Scientist: A helical aspartate in the plasmid recombination protein of Klebsiella pneumoniae sits among arginine, lysine and phenylalanine residues of our antibody Fv.

The target: MLYGKNLDEVEKLAYEYHENTKLTDKNGKEKKLRSDANILLAGVVSLNRENEDIWDEYKNDAIAFLSNKYGKKLVSVIEHTDEANPHFHFYVIQEPGKRFDLI

The starting Fv: VH: EVQLVESGGGVVQPGGSLRLSCVASGFTVSSYRMNWVRQAPGKGLEWVAFVVKFFNVEYYAESVRGRFTISRDDSKNTVFLQMDSLRPEDTAIYYCAKQQILKSSGKTHNIFLHWGQGTLVTVSS VL: QSALTQPASVSGSPGQSITISCTGTTSDPGLWDYISWYQQHPGKAPKAIIFDVTKRLSGISNRFSGSKFGNTASLTISGLQAEDEADYYCAAVDIAGLILFGGGTKVTVL

Computed backbone of the complex, before any changes:
């Protein structure tokens, strides 16, 4: 199940953030992001299978929490329900031109 | 058996404040997503805010964000809507609604199954 | 943002059938599996009548039926009666469980 951007689109957005972001250091000089800079927040929300009966309600509330925290920066939510435990993956990308400080 | 009773509405000038209460009976407010929904005179239904069961998060319509605060007091089984910096366009009947989860077709469906009778807020100069 | 468009009004004579449309923006097929309908009589709180597009809530007459096709959900009231005169709202649910209403349709029984 897929909401928002698919993984290919998420990878493109993360790449675009990296390539289009310059930060001003303490001396006023603009610098490109390092090749190893953080460009993507990926997370998982899951419940044990024993709690499968509340998963959909828990999922809705978790997505509301993430939407409140990240706003438009929450670009993708991908649910998996065919495995041992219900879970979803989520992806957060910073606005171009800003430091990646999304935790 | 489920009942929701709103109160705290009234007439207030622009820039003023009101606090709405929704007293629940027949269920525990902390066990459900609780919502405020408003309806301006002669207009449609507009969702305003909710507070969730899990994660203690509040969520707001953009039209009220930064001015309204939803909260609950579990010891009193009551949901509140603090409304600050009120504007004439906030004039409406404000309903408290319990969000119900129904299962159908292997999916979860969210509906407003139980509503209060509403409380009127009038913002006029 | 409300992306659900309803006609402002629909009218019919007693005994006729009427249909209220609810049209959304494109490209979210999952959204259309969660359409619900609400009835509101003047001076009263809204009442849920249909969920899961077609499922009537307990106590709701079988004169009320729901359907969907493409980006349009429909509520049909058959055998129109005077007590059906009310406002009707469709609502959709997003992935966070947020319930968002259409603009509403006033039904008049002639």
């Amino acid at each position: 199940m897929l909401y928002g951007k698919n993984l290919d689109e998420v990878e493109k957005l993360a790449y675009e953030y990296h390539e289009n972001t310059k930060l001003t250091d303490k001396n006023g000089k603009e610098k490109k992001l390092r090749s190893d800079a953080n460009i993507l927040l990926a997370g998982v929300v899951s419940l044990n299978r024993e709690n499968e009966d509340i998963w959909d309600e828990y999922k809705n509330d978790a997505i509301a929490f993430l939407s409140n925290k990240y706003g438009k920066k929450l670009v993708s939510v991908i649910e998996h329900t065919d495995e041992a435990n219900p879970h979803f993956h989520f992806y957060v990308i910073q606005e171009p031109g800003k430091r990646f400080d999304l935790i | 058996e489920v009942q929701l009773v709103e109160s705290g509405g009234g007439v207030v000038q622009p820039g003023g404040s009101l606090r709405l209460s929704c007293v629940a009976s027949g269920f525990t407010v902390s066990s459900y997503r609780m919502n405020w929904v408003r309806q301006a005179p002669g207009k449609g239904l507009e969702w305003v805010a909710f507070v969730v069961k899990f994660f203690n998060v509040e969520y707001y319509a953009e039209s009220v964000r930064g001015r309204f605060t939803i909260s609950r007091d579990d010891s009193k089984n009551t949901v509140f809507l603090q409304m600050d910096s009120l504007r004439p366009e906030d004039t409406a009947i404000y309903y408290c609604a319990k969000q119900q989860i129904l299962k159908s077709s292997g999916k979860t469906h969210n509906i407003f199954l139980h509503w209060g009778q509403g409380t009127l807020v009038t913002v006029s100069s | 943002q409300s992306a659900l468009t309803q006609p402002a009004s629909v009218s019919g004579s007693p005994g006729q059938s009427i249909t209220i449309s609810c049209t959304g923006t494109t490209s979210d097929p999952g959204l259309w599996d969660y359409i619900s309908w609400y009835q509101q009589h003047p001076g009263k709180a809204p009442k849920a009548i249909i969920f899961d597009v077609t499922k009537r809530l307990s106590g709701i007459s079988n004169r009320f039926s729901g359907s969907k096709f493409g980006n349009t959900a429909s509520l049909t009231i058959s055998g129109l009666q005077a007590e059906d005169e009310a406002d009707y709202y469709c609502a959709a649910v997003d992935i966070a469980g947020l319930i968002l209403f259409g603009g509403g349709t006033k039904v008049t029984v002639l």

Colleague: That is target D61, salt-bridged to heavy-chain R33. Numbering runs sequentially along each chain, without an antibody scheme. All structures and binding effects here are computed, not measured.

Scientist: Each candidate modifies the baseline, the best design so far. What about heavy-chain T108->R + light-chain G97->T?

Colleague: T108, in CDR-H3, hydrogen-bonds to target D56, while G97, in CDR-L3, grazes target N60. Predicted affinity decreases sharply. No reliable binding arrangement emerges, so neither substitution can be singled out.

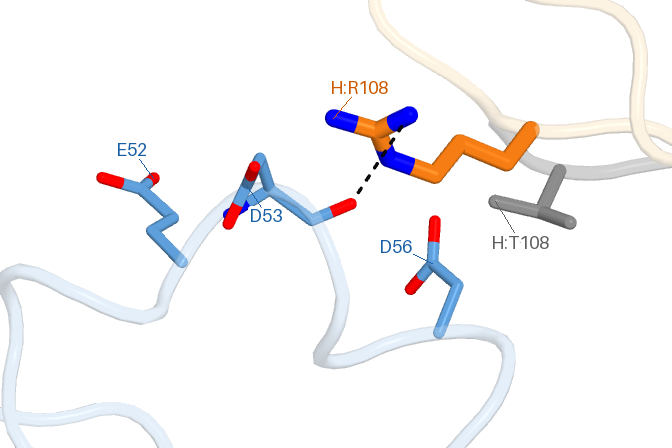
Heavy-chain T108->R near target E52, D53 and D56, with the old side chain gray, the new one orange and target residues blue. These views use one predicted model apiece and draw its polar contacts as dashes; the description keeps to bonds found in a majority of the models.

Scientist: Heavy-chain Y59, in CDR-H2, rests against target N68. What does Y59->P do?

Colleague: It is predicted to be neutral, and the baseline stays. Proline only brushes N68, suggesting that the ring adds little. Elsewhere, heavy-chain I101 reaches target D56, and light-chain I95 loses its backbone hydrogen bond to target N60.

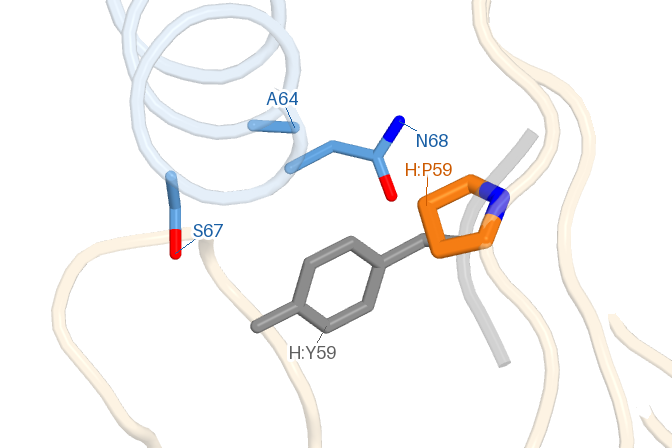
Heavy-chain Y59->P with target A64, S67 and N68.

Scientist: And heavy-chain F54->L + F55->L?

Colleague: In CDR-H2, F54 covers target I54, E57, Y58 and D61, with a backbone hydrogen bond to D61. F55 meets target Y58, D61, A62 and F65. The candidate underperforms in silico. The leucines keep only Y58, D61 and F65 between them, and the backbone bonds from heavy-chain positions 53 and 54 to D61 disappear. Broad rings probably cover this helix better.

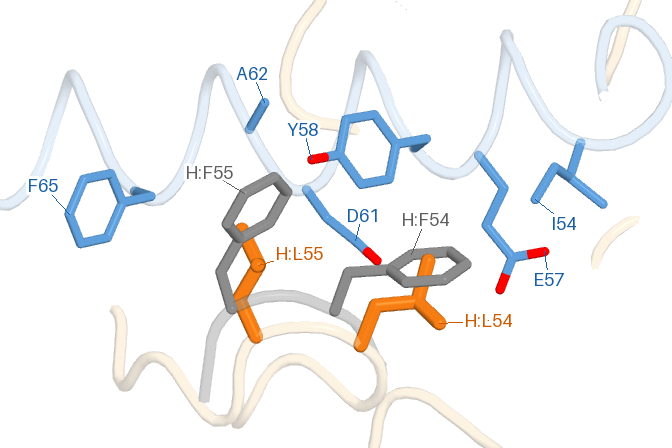
Heavy-chain F54->L + F55->L with target I54, E57, Y58, D61, A62 and F65.

Scientist: Suppose those rings around target Y58 and D61 are replaced through heavy-chain F54->I + F55->L.

Colleague: That is inferior by the score. The isoleucine touches target Y58 and D61, and the leucine A62 and F65, but the same backbone bonds vanish. Hydrophobicity alone seems insufficient.

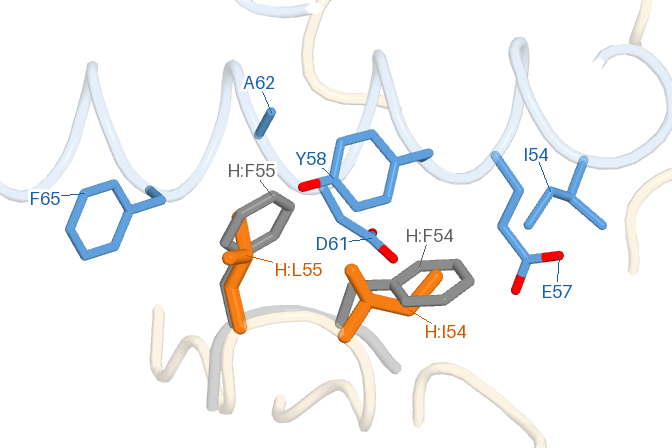
Heavy-chain F54->I + F55->L beside target I54, E57, Y58, D61, A62 and F65.

Scientist: How does light-chain G97->R fare, where glycine just skims target N60?

Colleague: Predicted affinity decreases. Arginine lies against N60 and CDR-H3 gains contacts, but light-chain I95 and A96 both lose target I63, and I95 loses its backbone bond to N60. Adding a side chain may displace CDR-L3.

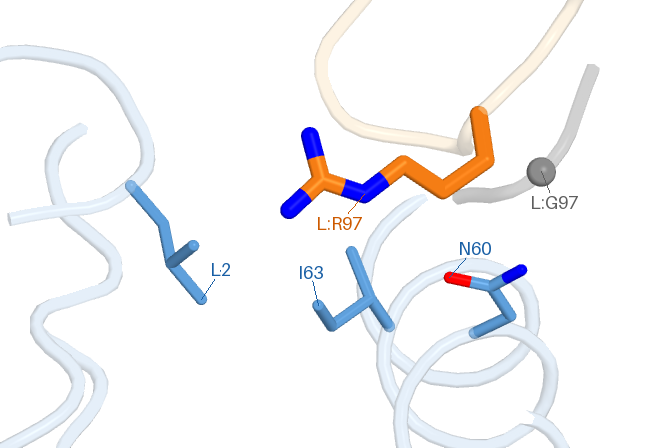
Light-chain G97->R with target L2, N60 and I63.

Scientist: What about heavy-chain F54->L + F55->K, at the phenylalanines spanning target I54 to F65?

Colleague: The pair is predicted to be strongly deleterious, and the complex cannot be modelled with confidence. With L54 shared, it fares worse than the double leucine, so lysine at 55 probably adds to the damage, perhaps by putting charge on a largely nonpolar patch.

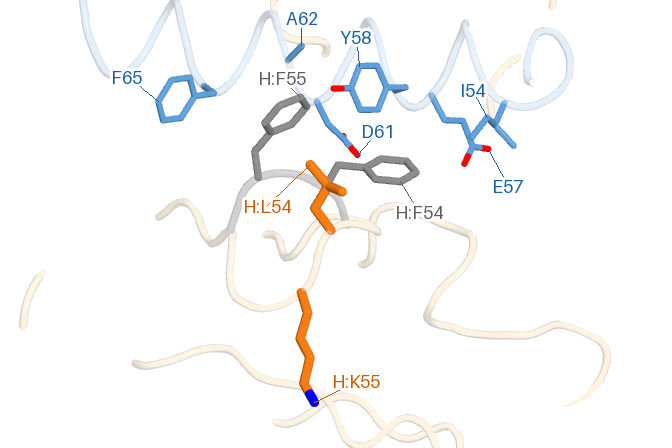
Heavy-chain F54->L + F55->K near target I54, E57, Y58, D61, A62 and F65.

Scientist: Heavy-chain Y59->G removes the side chain touching target N68. What follows?

Colleague: Predicted affinity is about unchanged, so the baseline stands. Glycine makes no lasting contact, while the backbone of heavy-chain E58 hydrogen-bonds to N68. The tyrosine looks dispensable.

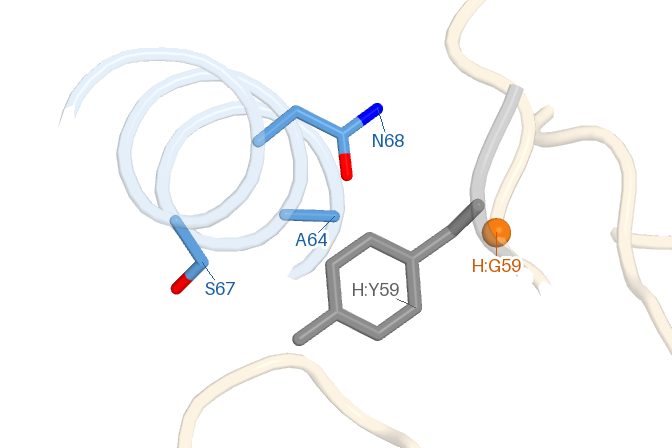
Heavy-chain Y59->G with target A64, S67 and N68.

Scientist: And light-chain I95->M + A96->I?

Colleague: In CDR-L3, I95 nestles against target Y3, I63 and V77, and its backbone bonds to N60. A96 touches target I63 and A64. The candidate ties by the score and is not kept. I96 retains alanine's partners, but M95 loses V77 and the N60 bond, and heavy-chain N110 also loses its bond to N60. Opposing effects could be cancelling.

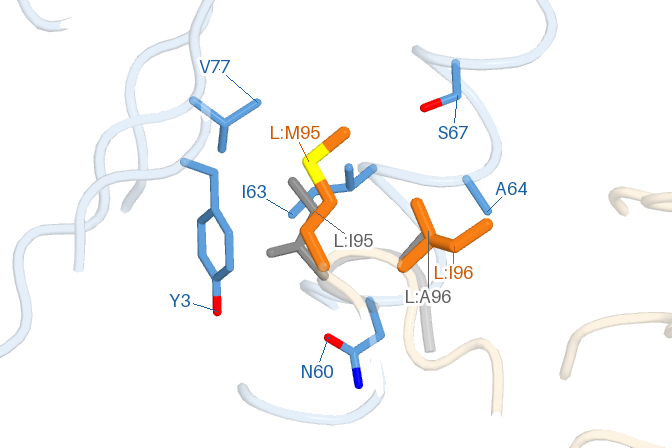
Light-chain I95->M + A96->I with target Y3, N60, I63, A64, S67 and V77.

Scientist: Does heavy-chain Y59->R matter, in place of the ring against target N68?

Colleague: It performs like the baseline in silico and is set aside. Arginine maintains the contact, and the heavy-chain E58 backbone bond to N68 appears. With proline, glycine and arginine all tolerated, this position seems permissive.

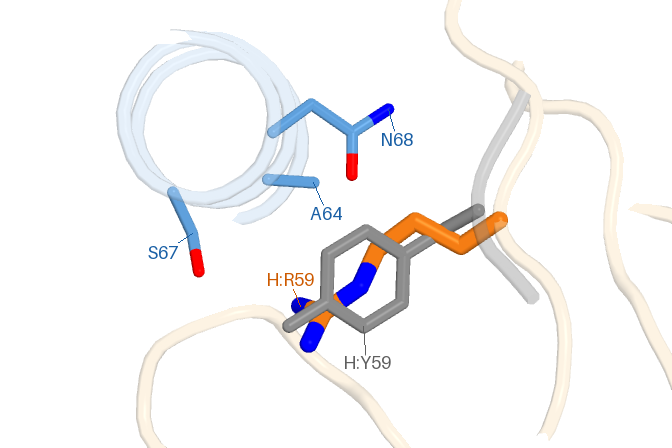
Heavy-chain Y59->R beside target A64, S67 and N68.

Scientist: What about light-chain A96->M, where alanine meets target I63 and A64?

Colleague: Predicted affinity increases, making this the new baseline. Methionine has the same partners, and its longer, flexible side chain plausibly fits that nonpolar surface more fully. Heavy-chain E58 bonds to target N68 too, but it also does so in neutral candidates, so that is a poor explanation.

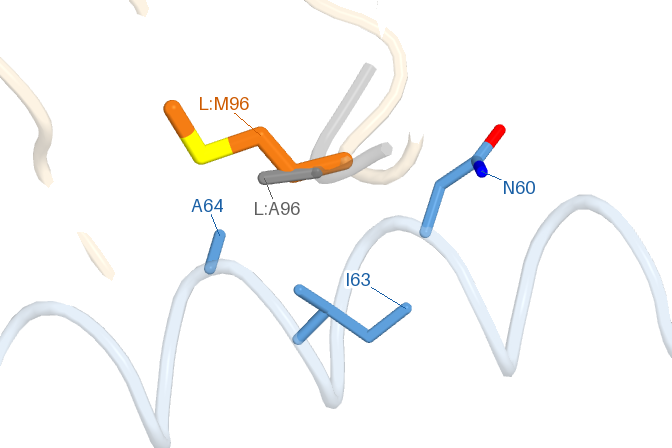
Light-chain A96->M with target N60, I63 and A64.

Scientist: With that in place, consider heavy-chain V52->K + light-chain G97->T.

Colleague: V52, in CDR-H2, sits against target D61, and G97 lightly touches target N60. The candidate is far inferior by the score. K52 forms salt bridges with target E57 and D61, and T97 presses on N60, but heavy-chain K53 loses its salt bridge to E57 and heavy-chain V57 leaves target A64. The lysines may compete, though T97 could equally be responsible.

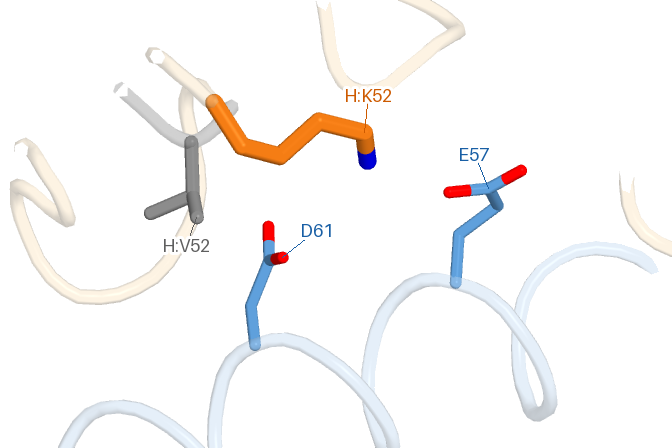
Heavy-chain V52->K with target E57 and D61.

Scientist: And light-chain G97->S alone, at that glancing contact with target N60?

Colleague: Predicted affinity decreases steeply. Serine hardly meets N60 either, yet heavy-chain F50 and V57 lose target A64, despite a new salt bridge between heavy-chain K103 and target D56. Since serine fares worse than arginine did, bulk alone is an unlikely cause. The loop may need a backbone shape that glycine adopts most easily.

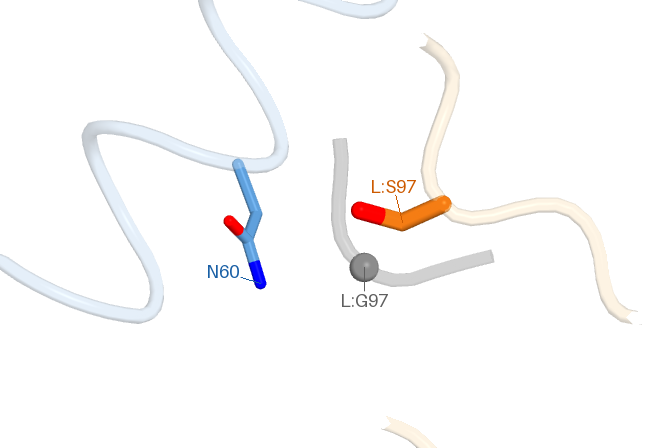
Light-chain G97->S beside target N60.

Scientist: What happens with heavy-chain V52->T + H109->F?

Colleague: V52 contacts target D61, while H109, in CDR-H3, has no persistent partner on the target. The pair outperforms in silico and becomes the baseline. T52 still meets D61, and F109 makes no stable target contact, so the contacts do not explain the gain. A small polar residue might suit the aspartate, or phenylalanine might steady its loop, but neither is isolated.

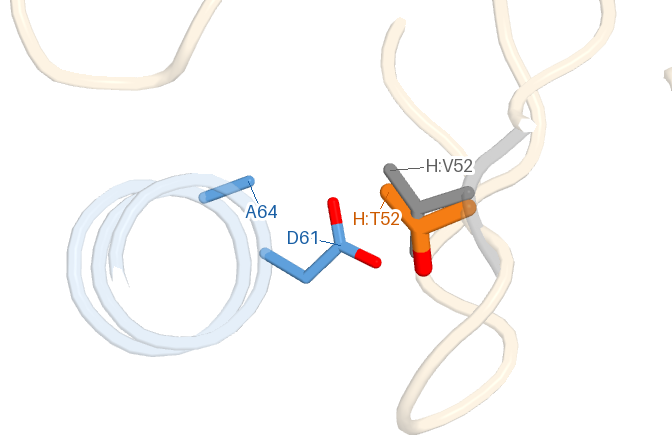
Heavy-chain V52->T with target D61 and A64.

Scientist: Heavy-chain K53 lies along target E57, salt-bridges to it, and bonds to target D61 through its backbone. What about K53->H?

Colleague: The substitution is predicted to be neutral, and lysine stays. Histidine hydrogen-bonds to E57 and preserves the other contacts, so a full positive charge seems optional.

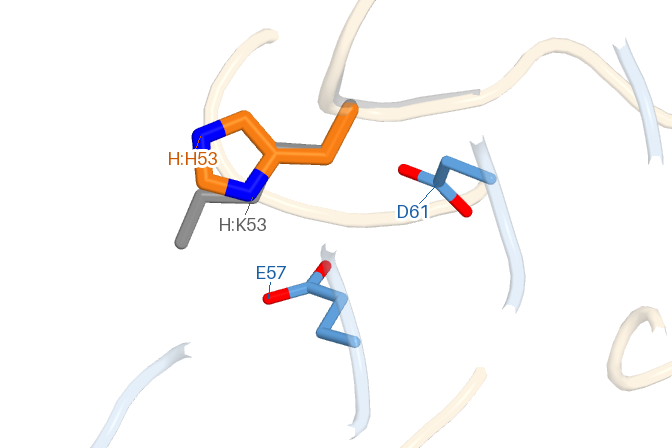
Heavy-chain K53->H with target E57 and D61.

Scientist: And heavy-chain E58->L + I101->M?

Colleague: E58 uses its backbone to bond to target N68, and I101, in CDR-H3, leans on target E57. Predicted affinity holds about level, leaving the baseline as it is. Leucine keeps the bond, as expected for a main-chain interaction. Methionine touches target D56 as well as E57, with no evident net benefit.

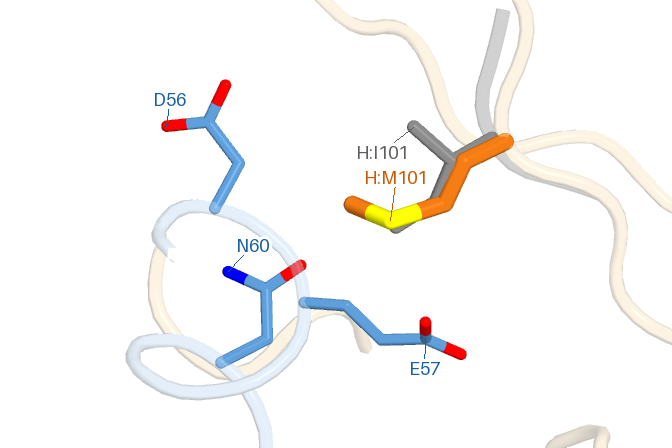
Heavy-chain I101->M with target D56, E57 and N60.

Scientist: How about light-chain W32->F + G97->L?

Colleague: W32, in CDR-L1, has no regular target contact, and G97 grazes target N60. Together they are predicted to be deleterious. F32 remains off the target and leucine settles against N60, but hydrogen bonds from heavy-chain E58, K103 and N110 to target N68, D53 and N60, respectively, are lost. That fits a need for glycine, although F32 may contribute.

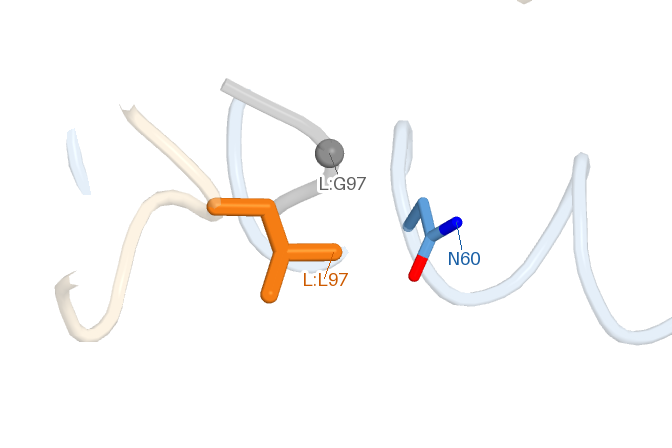
Light-chain G97->L beside target N60.

Scientist: In the baseline, heavy-chain F54 covers target E57, Y58 and D61, with its backbone bonded to D61. What does F54->Y do?

Colleague: It is comparable by the score and is not adopted. Tyrosine keeps those interactions and reaches target I54, while heavy-chain K53 fits less closely against E57. The shared aromatic ring is probably what counts.

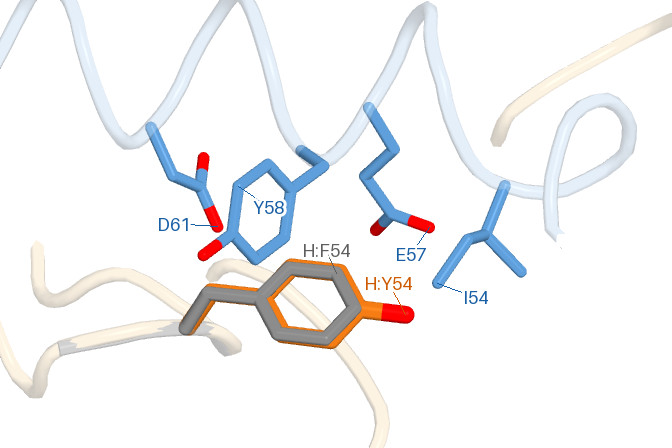
Heavy-chain F54->Y with target I54, E57, Y58 and D61.

Scientist: Which design is best overall?

Colleague: The one carrying light-chain A96->M and heavy-chain V52->T + H109->F. Its predicted affinity is far above the starting design's, with moderate confidence in the modelled interface.

Its sequence: VH: EVQLVESGGGVVQPGGSLRLSCVASGFTVSSYRMNWVRQAPGKGLEWVAFVTKFFNVEYYAESVRGRFTISRDDSKNTVFLQMDSLRPEDTAIYYCAKQQILKSSGKTFNIFLHWGQGTLVTVSS VL: QSALTQPASVSGSPGQSITISCTGTTSDPGLWDYISWYQQHPGKAPKAIIFDVTKRLSGISNRFSGSKFGNTASLTISGLQAEDEADYYCAAVDIMGLILFGGGTKVTVL

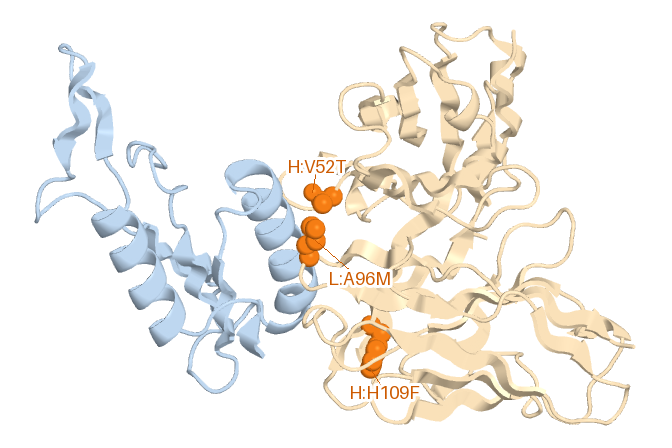
The final complex, with the target pale blue, the binder pale orange and side chains that differ from the start as orange spheres.

Scientist: So what does this target want from a binder?

Colleague: The predictions favor surrounding target D61 with a salt bridge from heavy-chain R33, backbone bonds from heavy-chain positions 53 and 54, and aromatic rings at 54 and 55 that also cover target Y58. Heavy-chain 54 takes phenylalanine or tyrosine, and 53 takes lysine or histidine toward target E57. Heavy-chain T52 and F109 are supported only as a pair, while heavy-chain 59 tolerates varied side chains.

The nonpolar patch of target Y3, I63, A64 and V77 suits light-chain I95 and M96, with target N60 hydrogen-bonded by the I95 backbone and heavy-chain N110. The predictions argue against trading both heavy-chain phenylalanines for aliphatic or charged residues, and against replacing light-chain G97. Extra positive charge is no shortcut on this acidic helix, since no candidate adding lysine or arginine improves predicted affinity.